# Recognition of a Polycomb RING finger protein by a minibinder

A histidine on a short strand near the N terminus marks this site on Polycomb group RING finger protein 5-B-like, from Euteleostomi. In the starting design, a 92-residue minibinder, one strand paired with the histidine's backbone while two helices lay against neighbouring surfaces. All structures and outcomes here were computed, and no affinity was measured.

Target: MTSPRKHLVKDFNHFITCYVCKGYLIKPTTVTECLHTFCKSCIVQHFEDSNDCPKCGIQVHETNPREMLRLDNTLEEIIFKLVPGLREKEQQQEIEFWRSRKWKENGEGTLSVLVYP

Starting binder: QKLSEFVVELSRDELITIISALIAHEIDRLFRKIRNSSSKERRVERLEKEARKAIKSFFKIFSNPDDPDEEIQELYKKLIAKFEKKKKKLRQ

Predicted starting complex, target first:
């Protein structure tokens, strides 16, 4: 009796959603001080102007809260199995993020030929 | 990005493997963090709160009041028992 059965993905939401964006975790990143997990982009952006966890409010680090972040590759692979299309969405967001940083680092807005892994 | 509309097809073995991995992963993360907490009582309270959330979500995934599955119910009991043993160890 190993035939696949249909399951609602929302039944896994406790394990696989981000408090900040309310969506499925993209590059799940855990704050080691409080164990809350967010999208990498959500928590990195939050730490641009805060040192506190967005969910529980504790101070994560005195000066550099990014040091207290860990990517969770095991959780990421589980989420990829559960949520159709999420791997492709993550890849597209990473391409757009990398292009944005490349433009910013060049400072001139010129296009460059980029090689992606 | 829309949370509620997806359906996934999983074999029974895949479902049990995924649920077991998610709960074990959550419990491992909780114990790793608690090692550095300043109070045994706060560690136990935080662990109980997060574990109750995980168990409730786990029960929602497996519960079918029209067709209960004894093997899955035994897995629930084993996970709860493992959690209670870890909780007792933290209080020592």
């Amino acid at each position: 009796m190993t035939s696949p059965r249909k399951h609602l993905v929302k039944d896994f939401n406790h394990f696989i959603t981000c408090y900040v964006c309310k969506g499925y975790l993209i590059k799940p990143t855990t704050v080691t001080e409080c164990l809350h997990t967010f999208c990498k982009s959500c928590i990195v952006q939050h730490f641009e102007d805060s040192n506190d966890c967005p969910k529980c409010g504790i101070q994560v680090h005195e000066t550099n809260p990014r040091e207290m972040l860990r990517l969770d590759n095991t959780l990421e692979e589980i989420i990829f199995k559960l949520v159709p299309g999420l791997r492709e969405k993550e890849q597209q967001q990473e391409i757009e993020f990398w292009r944005s940083r490349k433009w910013k680092e060049n400072g001139e807005g010129t296009l460059s030929v980029l090689v992606y892994p | 990005q829309k949370l509620s509309e997806f359906v996934v097809e999983l074999s029974r073995d895949e479902l049990i493997t995924i649920i077991s991995a998610l709960i074990a992963h959550e419990i491992d993360r909780l114990f790793r963090k608690i090692r550095n907490s300043s109070s045994k009582e706060r560690r136990v309270e935080r662990l109980e709160k997060e574990a109750r959330k995980a168990i409730k979500s786990f029960f929602k995934i497996f519960s079918n009041p029209d067709d209960p599955d004894e093997e899955i119910q035994e897995l629930y009991k084993k996970l709860i028992a493992k959690f209670e043993k870890k909780k007792k160890k933290l209080r020592q």

Edits were made only in the binder. Each variant was built on and compared with the reference, the best design so far.

## The strand and its leading loop

The first variant combined F6L, V8I and L15M. Binder Phe6 had touched target Val9, Tyr24, Val83 and Pro84, binder Val8 had paired with target His7, and binder Leu15 had met target His7 and Phe12. In this binder, the edits were predicted to reduce binding. No reliable complex emerged, so the cause stayed unknown.

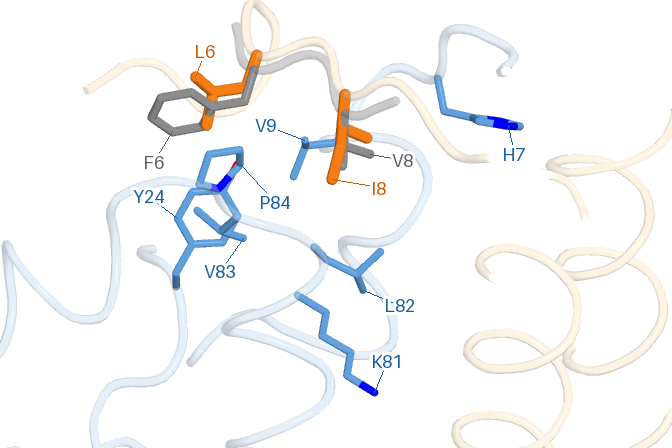
F6L and V8I near target His7, Val9 and Tyr24, with old side chains gray, new ones orange and target residues blue. These views use one predicted model apiece and draw its polar contacts as dashes; only those that persist from model to model count as bonds in the text.

Next, F6Y and L15M came with L10Y, replacing a leucine that rested on target His7 and hydrogen-bonded through its backbone to target Arg5. When they were introduced, the modelled complex was weaker. Its geometry was uncertain, and neither tyrosine could be blamed separately from the methionine.

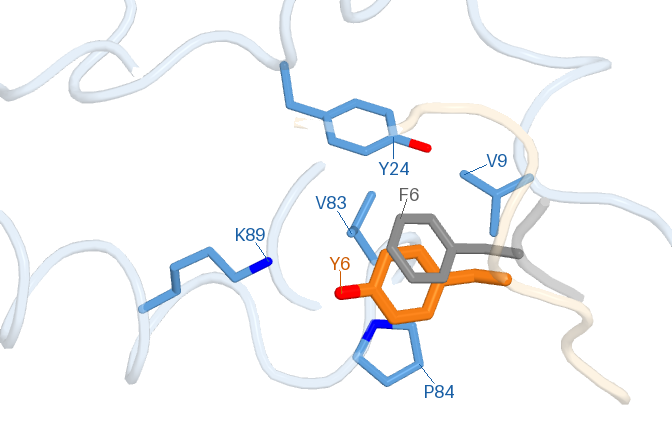
F6Y near target Val9, Tyr24 and Pro84.

K2I, L3F, L22V and R32L followed. Binder Lys2 had no steady partner, while binder Leu3 touched target Thr17, Gly23 and Tyr24. Binder Leu22 met target Phe12, Phe15 and Ile78, and binder Arg32 lay near target Arg70. Against the reference, the variant was predicted to be a poorer binder. It could not be placed reliably, and any benefit from removing the like-charge pairing was hidden.

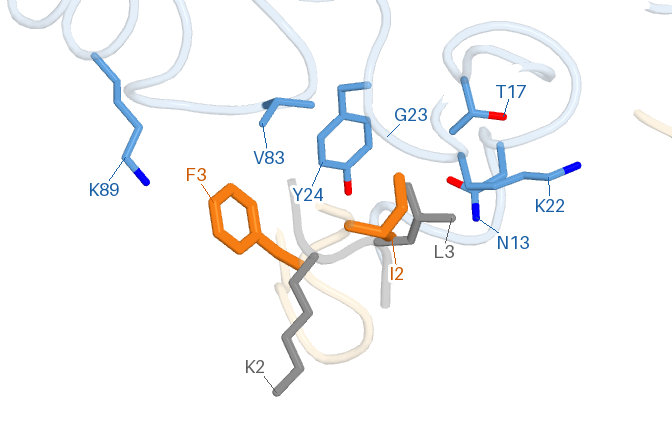
L3F and K2I near target Thr17, Gly23 and Tyr24.

## The first helix

Another variant carried H25W, R29I, R32V and I55A. Binder His25 had hydrogen-bonded to target Asp72, and binder Arg29 to target Thr37 and the Leu35 backbone. Binder Arg32 faced target Arg70, while binder Ile55 had no lasting contact. Introducing these edits increased the predicted affinity, and all were carried into the new reference. Binder Trp25 lay against target Thr74, Leu75 and Ile78, binder Ile29 against target Leu35, and binder Val32 against target Cys34 and Leu35. Nonpolar contact and relief of charge repulsion plausibly outweighed the lost hydrogen bonds, though no edit was isolated.

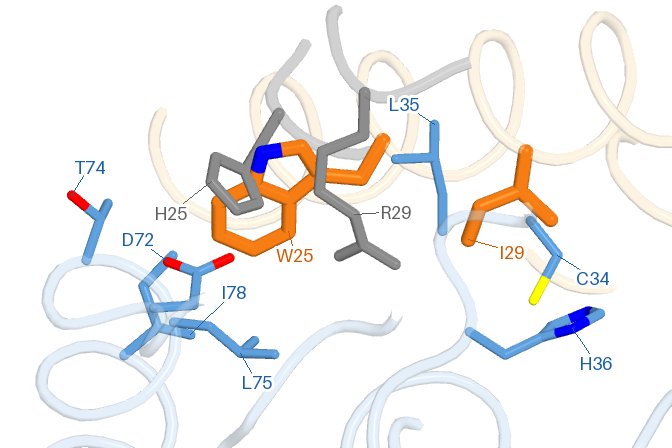
H25W and R29I near target Leu35, Asp72 and Leu75.

K2S, L15E, I18L and F58W were then combined. Binder Lys2 had grazed target Tyr24, binder Leu15 touched target His7, binder Ile18 met target Ile78 and Leu82, and binder Phe58 met target Phe15. Following the edits, predicted binding was severely impaired. No dependable structure resulted; burying a glutamate or crowding in a tryptophan might each have been costly.

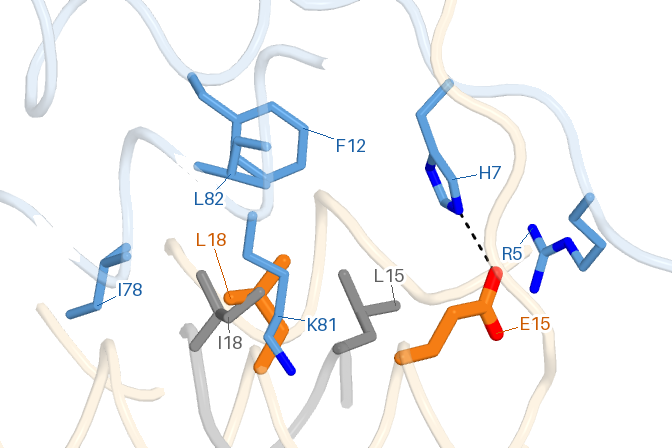
I18L and L15E near target His7, Ile78 and Leu82.

## The loop and the aromatic patch

F6E was paired with I23L, at a position without steady target contact. Binder Phe6 had been touching target Val9, Val83 and Pro84. The predicted outcome was a gain in binding, and both edits entered the reference. Binder Glu6 kept only the backbone hydrogen bond to target Val9, while binder Ser4 gained contact with target Val9 and a backbone hydrogen bond with target Tyr24. Removing the ring may have let the loop settle differently, although I23L could have contributed.

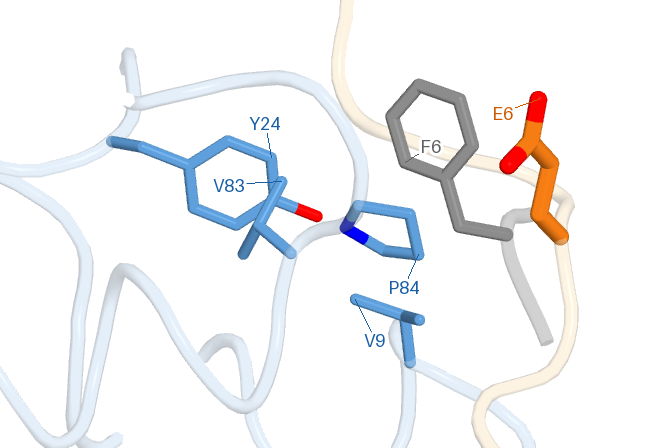
F6E near target Val9, Val83 and Pro84.

L10F, L22M and F62L altered the residues around the target's phenylalanines. Binder Leu10 had touched target His7, Phe12 and Lys81, binder Leu22 target Phe15, and binder Phe62 target Phe12. In this binder, the edits sharply reduced predicted binding. The complex was unresolved, but this nonpolar patch may depend on shape as well as hydrophobicity.

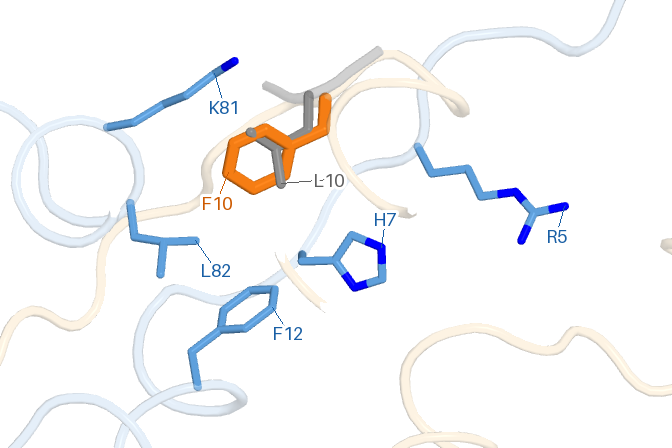
L10F near target His7, Phe12 and Lys81.

K2E, E6K and L22Y reversed charges in the loop and enlarged the leucine facing target Phe15. Binder Lys2 had only brushed target Tyr24, and binder Glu6 was backbone-bonded to target Val9. When they were introduced, the modelled complex was much weaker. Without a trustworthy arrangement, charge and bulk could not be disentangled.

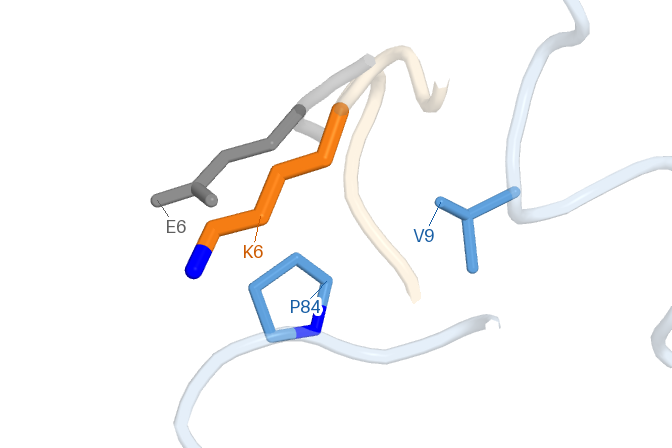
E6K near target Val9 and Pro84.

E6Y, E14V, F58Y and F62L came next. Besides binder Glu6, they replaced Glu14, salt-bridged to target Lys81, and the rings facing target Phe15 and Phe12. Against the reference, this was predicted to be a far poorer binder. No convincing placement was found; valine's inability to form the salt bridge was one possible cause.

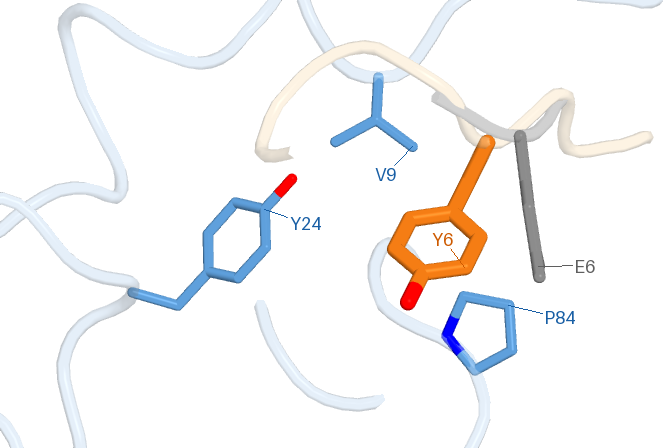
E6Y near target Val9, Tyr24 and Pro84.

L3V, E14L and F58N changed the binder's contacts with target Tyr24, Lys81 and Phe15, respectively. Introducing them greatly decreased the predicted affinity. The binding mode was again uncertain, though a shorter loop side chain, a lost charge and a polar amide replacing a ring could all have mattered.

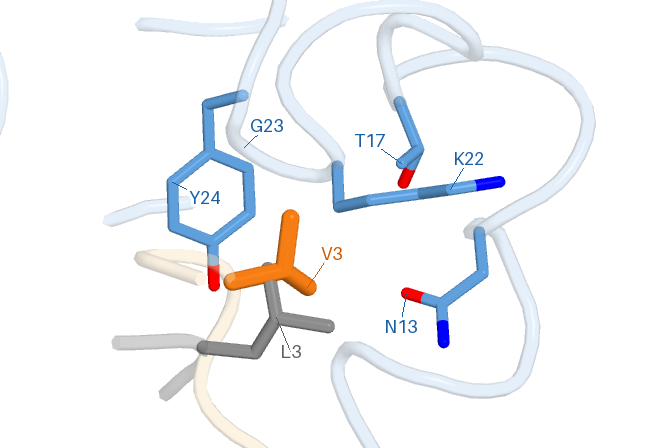
L3V near target Thr17, Gly23 and Tyr24.

## Along the two helices

W25K replaced the binder tryptophan resting on target Leu75, and D67N changed a loop residue with no steady partner. Following these edits, predicted binding was essentially unchanged, and the reference was kept. Binder Lys25 still touched target Leu75, while hydrogen-bonding to target Thr30 and Thr37 and forming a salt bridge with target Asp72. This mixed surface apparently accepted either a large ring or a long chain with a charged tip.

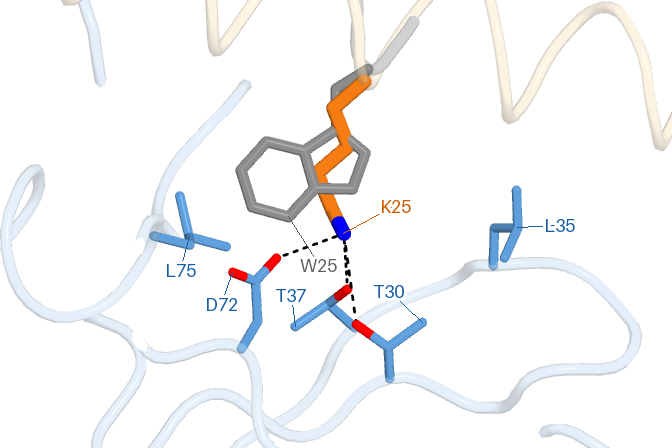
W25K near target Thr30, Thr37, Asp72 and Leu75.

In the variant with A21N and F58L, the old binder alanine had skimmed target Ile78 and the phenylalanine had met target Phe15. The predicted outcome was a loss of binding. Both new side chains reached those same partners, but binder Leu10 and Glu14 lost hold of target Lys81. That loss, or a polar amide beside target Ile78, may have outweighed new salt bridges to target Arg5 and Lys10.

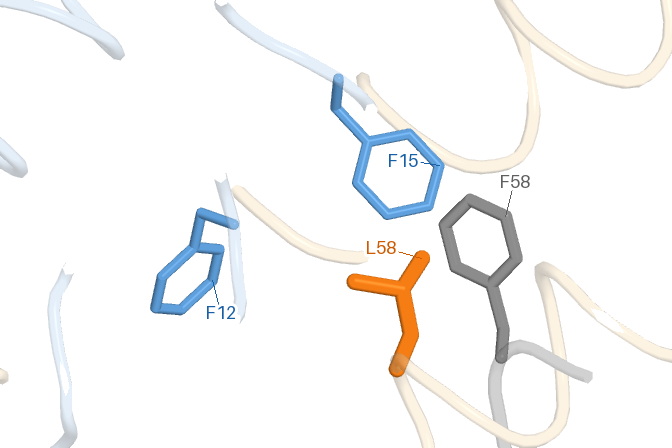
F58L near target Phe12 and Phe15.

## The strand and its flanking loops

V8L and L10Q changed the strand itself. Binder Val8 had nestled against target His7, Val9 and Leu82, and binder Leu10 against target His7, Phe12 and Lys81. In this binder, the pair was predicted to reduce binding greatly. No credible complex formed in the model, perhaps because leucine fitted less well and glutamine was too polar.

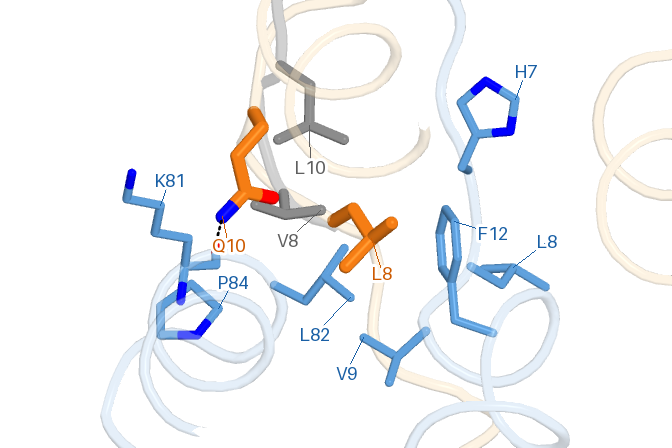
V8L and L10Q near target His7, Phe12 and Leu82.

V8F, E9D and V32Y enlarged that same valine, shortened the glutamate lying on target Lys6, and enlarged the valine touching target Cys34 and Leu35. When they were introduced, the modelled complex was far weaker. Its structure remained in doubt, though crowding by either ring was plausible.

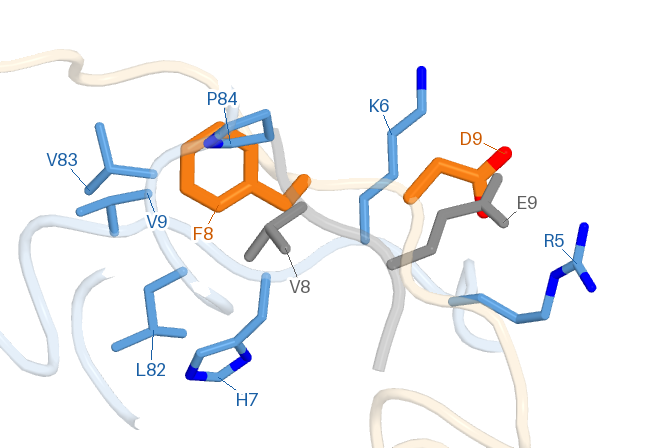
V8F and E9D near target Lys6, His7 and Val9.

K2W, L3Y, E14D and D67R were tried together. Binder Lys2 and Leu3 had lain by target Tyr24, binder Glu14 had paired with target Lys81, and binder Asp67 had been free. Against the reference, the variant was predicted to be a much poorer binder. Binder Asp14 kept the salt bridge, and binder Trp2 and Arg67 made only glancing contacts. Binder Tyr3 met target Tyr24 and Val83 but no longer Thr17 or Gly23, and binder Ser4 lost its contacts, suggesting a displaced loop.

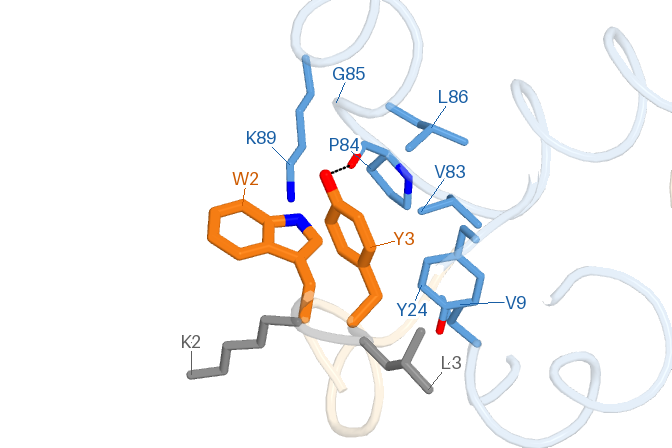
L3Y and K2W near target Tyr24, Val83 and Lys89.

L10I and D67F replaced the binder leucine touching target His7, Phe12 and Lys81, and the unpartnered aspartate. Introducing them decreased the predicted affinity. Binder Phe67 reached target His7, but binder Ile10 retained only its backbone bond to target Arg5. Branching closer to the backbone probably kept isoleucine from filling leucine's place, although D67F might share responsibility.

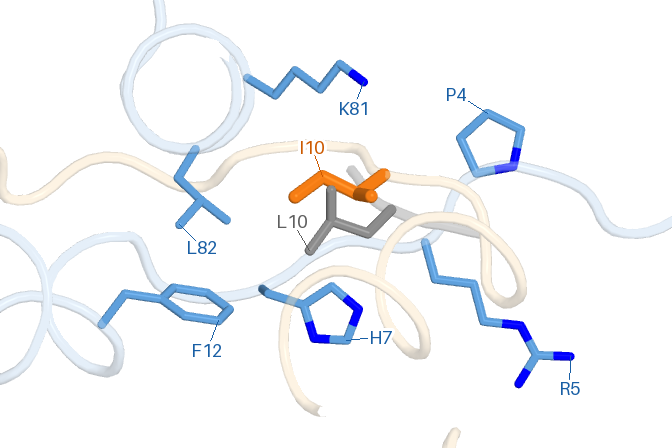
L10I near target Arg5, His7, Phe12 and Lys81.

E6A came with Q73E and F83M. Binder Glu6 had offered just its backbone bond to target Val9, and the other positions, in the third helix, had no steady target contact. Following the edits, the complex showed improved predicted binding, and all were retained. Binder Ala6 kept the bond and touched target Pro84, while binder Leu10 gained target Leu82 and binder Ile18 gained target Phe12. A small side chain may suit this spot, but the third-helix edits could have helped indirectly.

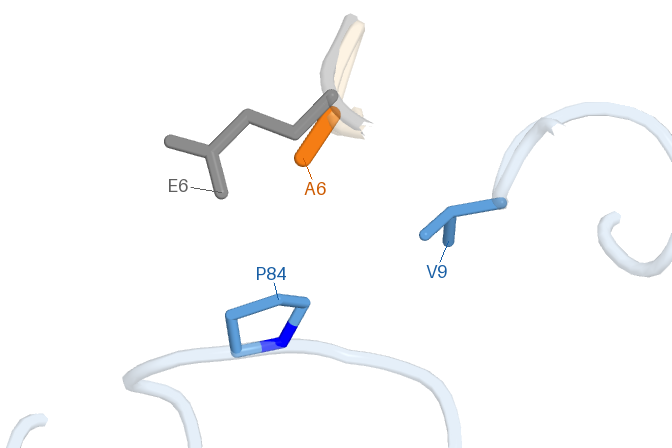
E6A near target Val9 and Pro84.

## The whole interface

That variant was the best overall, with a confidently modelled interface and far better predicted binding than the start. It carried F6A, I23L, H25W, R29I, R32V, I55A, Q73E and F83M.

Final binder: QKLSEAVVELSRDELITIISALLAWEIDILFVKIRNSSSKERRVERLEKEARKAAKSFFKIFSNPDDPDEEIEELYKKLIAKMEKKKKKLRQ

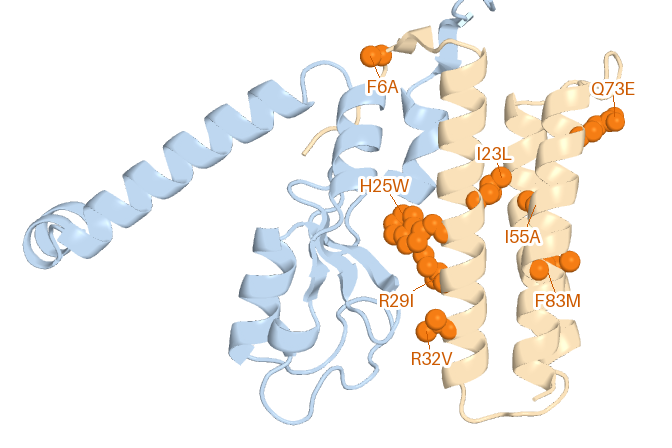
The final complex, with the target pale blue, the binder pale orange and side chains differing from the start as orange spheres.

The predictions favored backbone pairing of binder positions 6, 8 and 10 with target Val9, His7 and Arg5. Position 6 did best with alanine, while Val8 and Leu10 supplied closely fitting aliphatic side chains. Binder Leu3 covered target Thr17, Gly23 and Tyr24, and binder Glu14 supplied a negative charge for target Lys81.

The favored helices presented Leu15, Ile18, Leu22, Phe58 and Phe62 to the surface around target His7, Phe12 and Phe15. Branched nonpolar residues at binder positions 29 and 32, in place of arginines, suited target Leu35, and position 25 accepted tryptophan or lysine.

Because edits always came in groups, the cautions are provisional. The predictions disfavored rings at binder positions 3, 8 and 10, polar residues at 10, 15 and 58, and loss of the charge at 14. Even conservative replacements of binder Val8, Leu10, Leu22 or Phe58 appeared only in variants predicted to bind less well.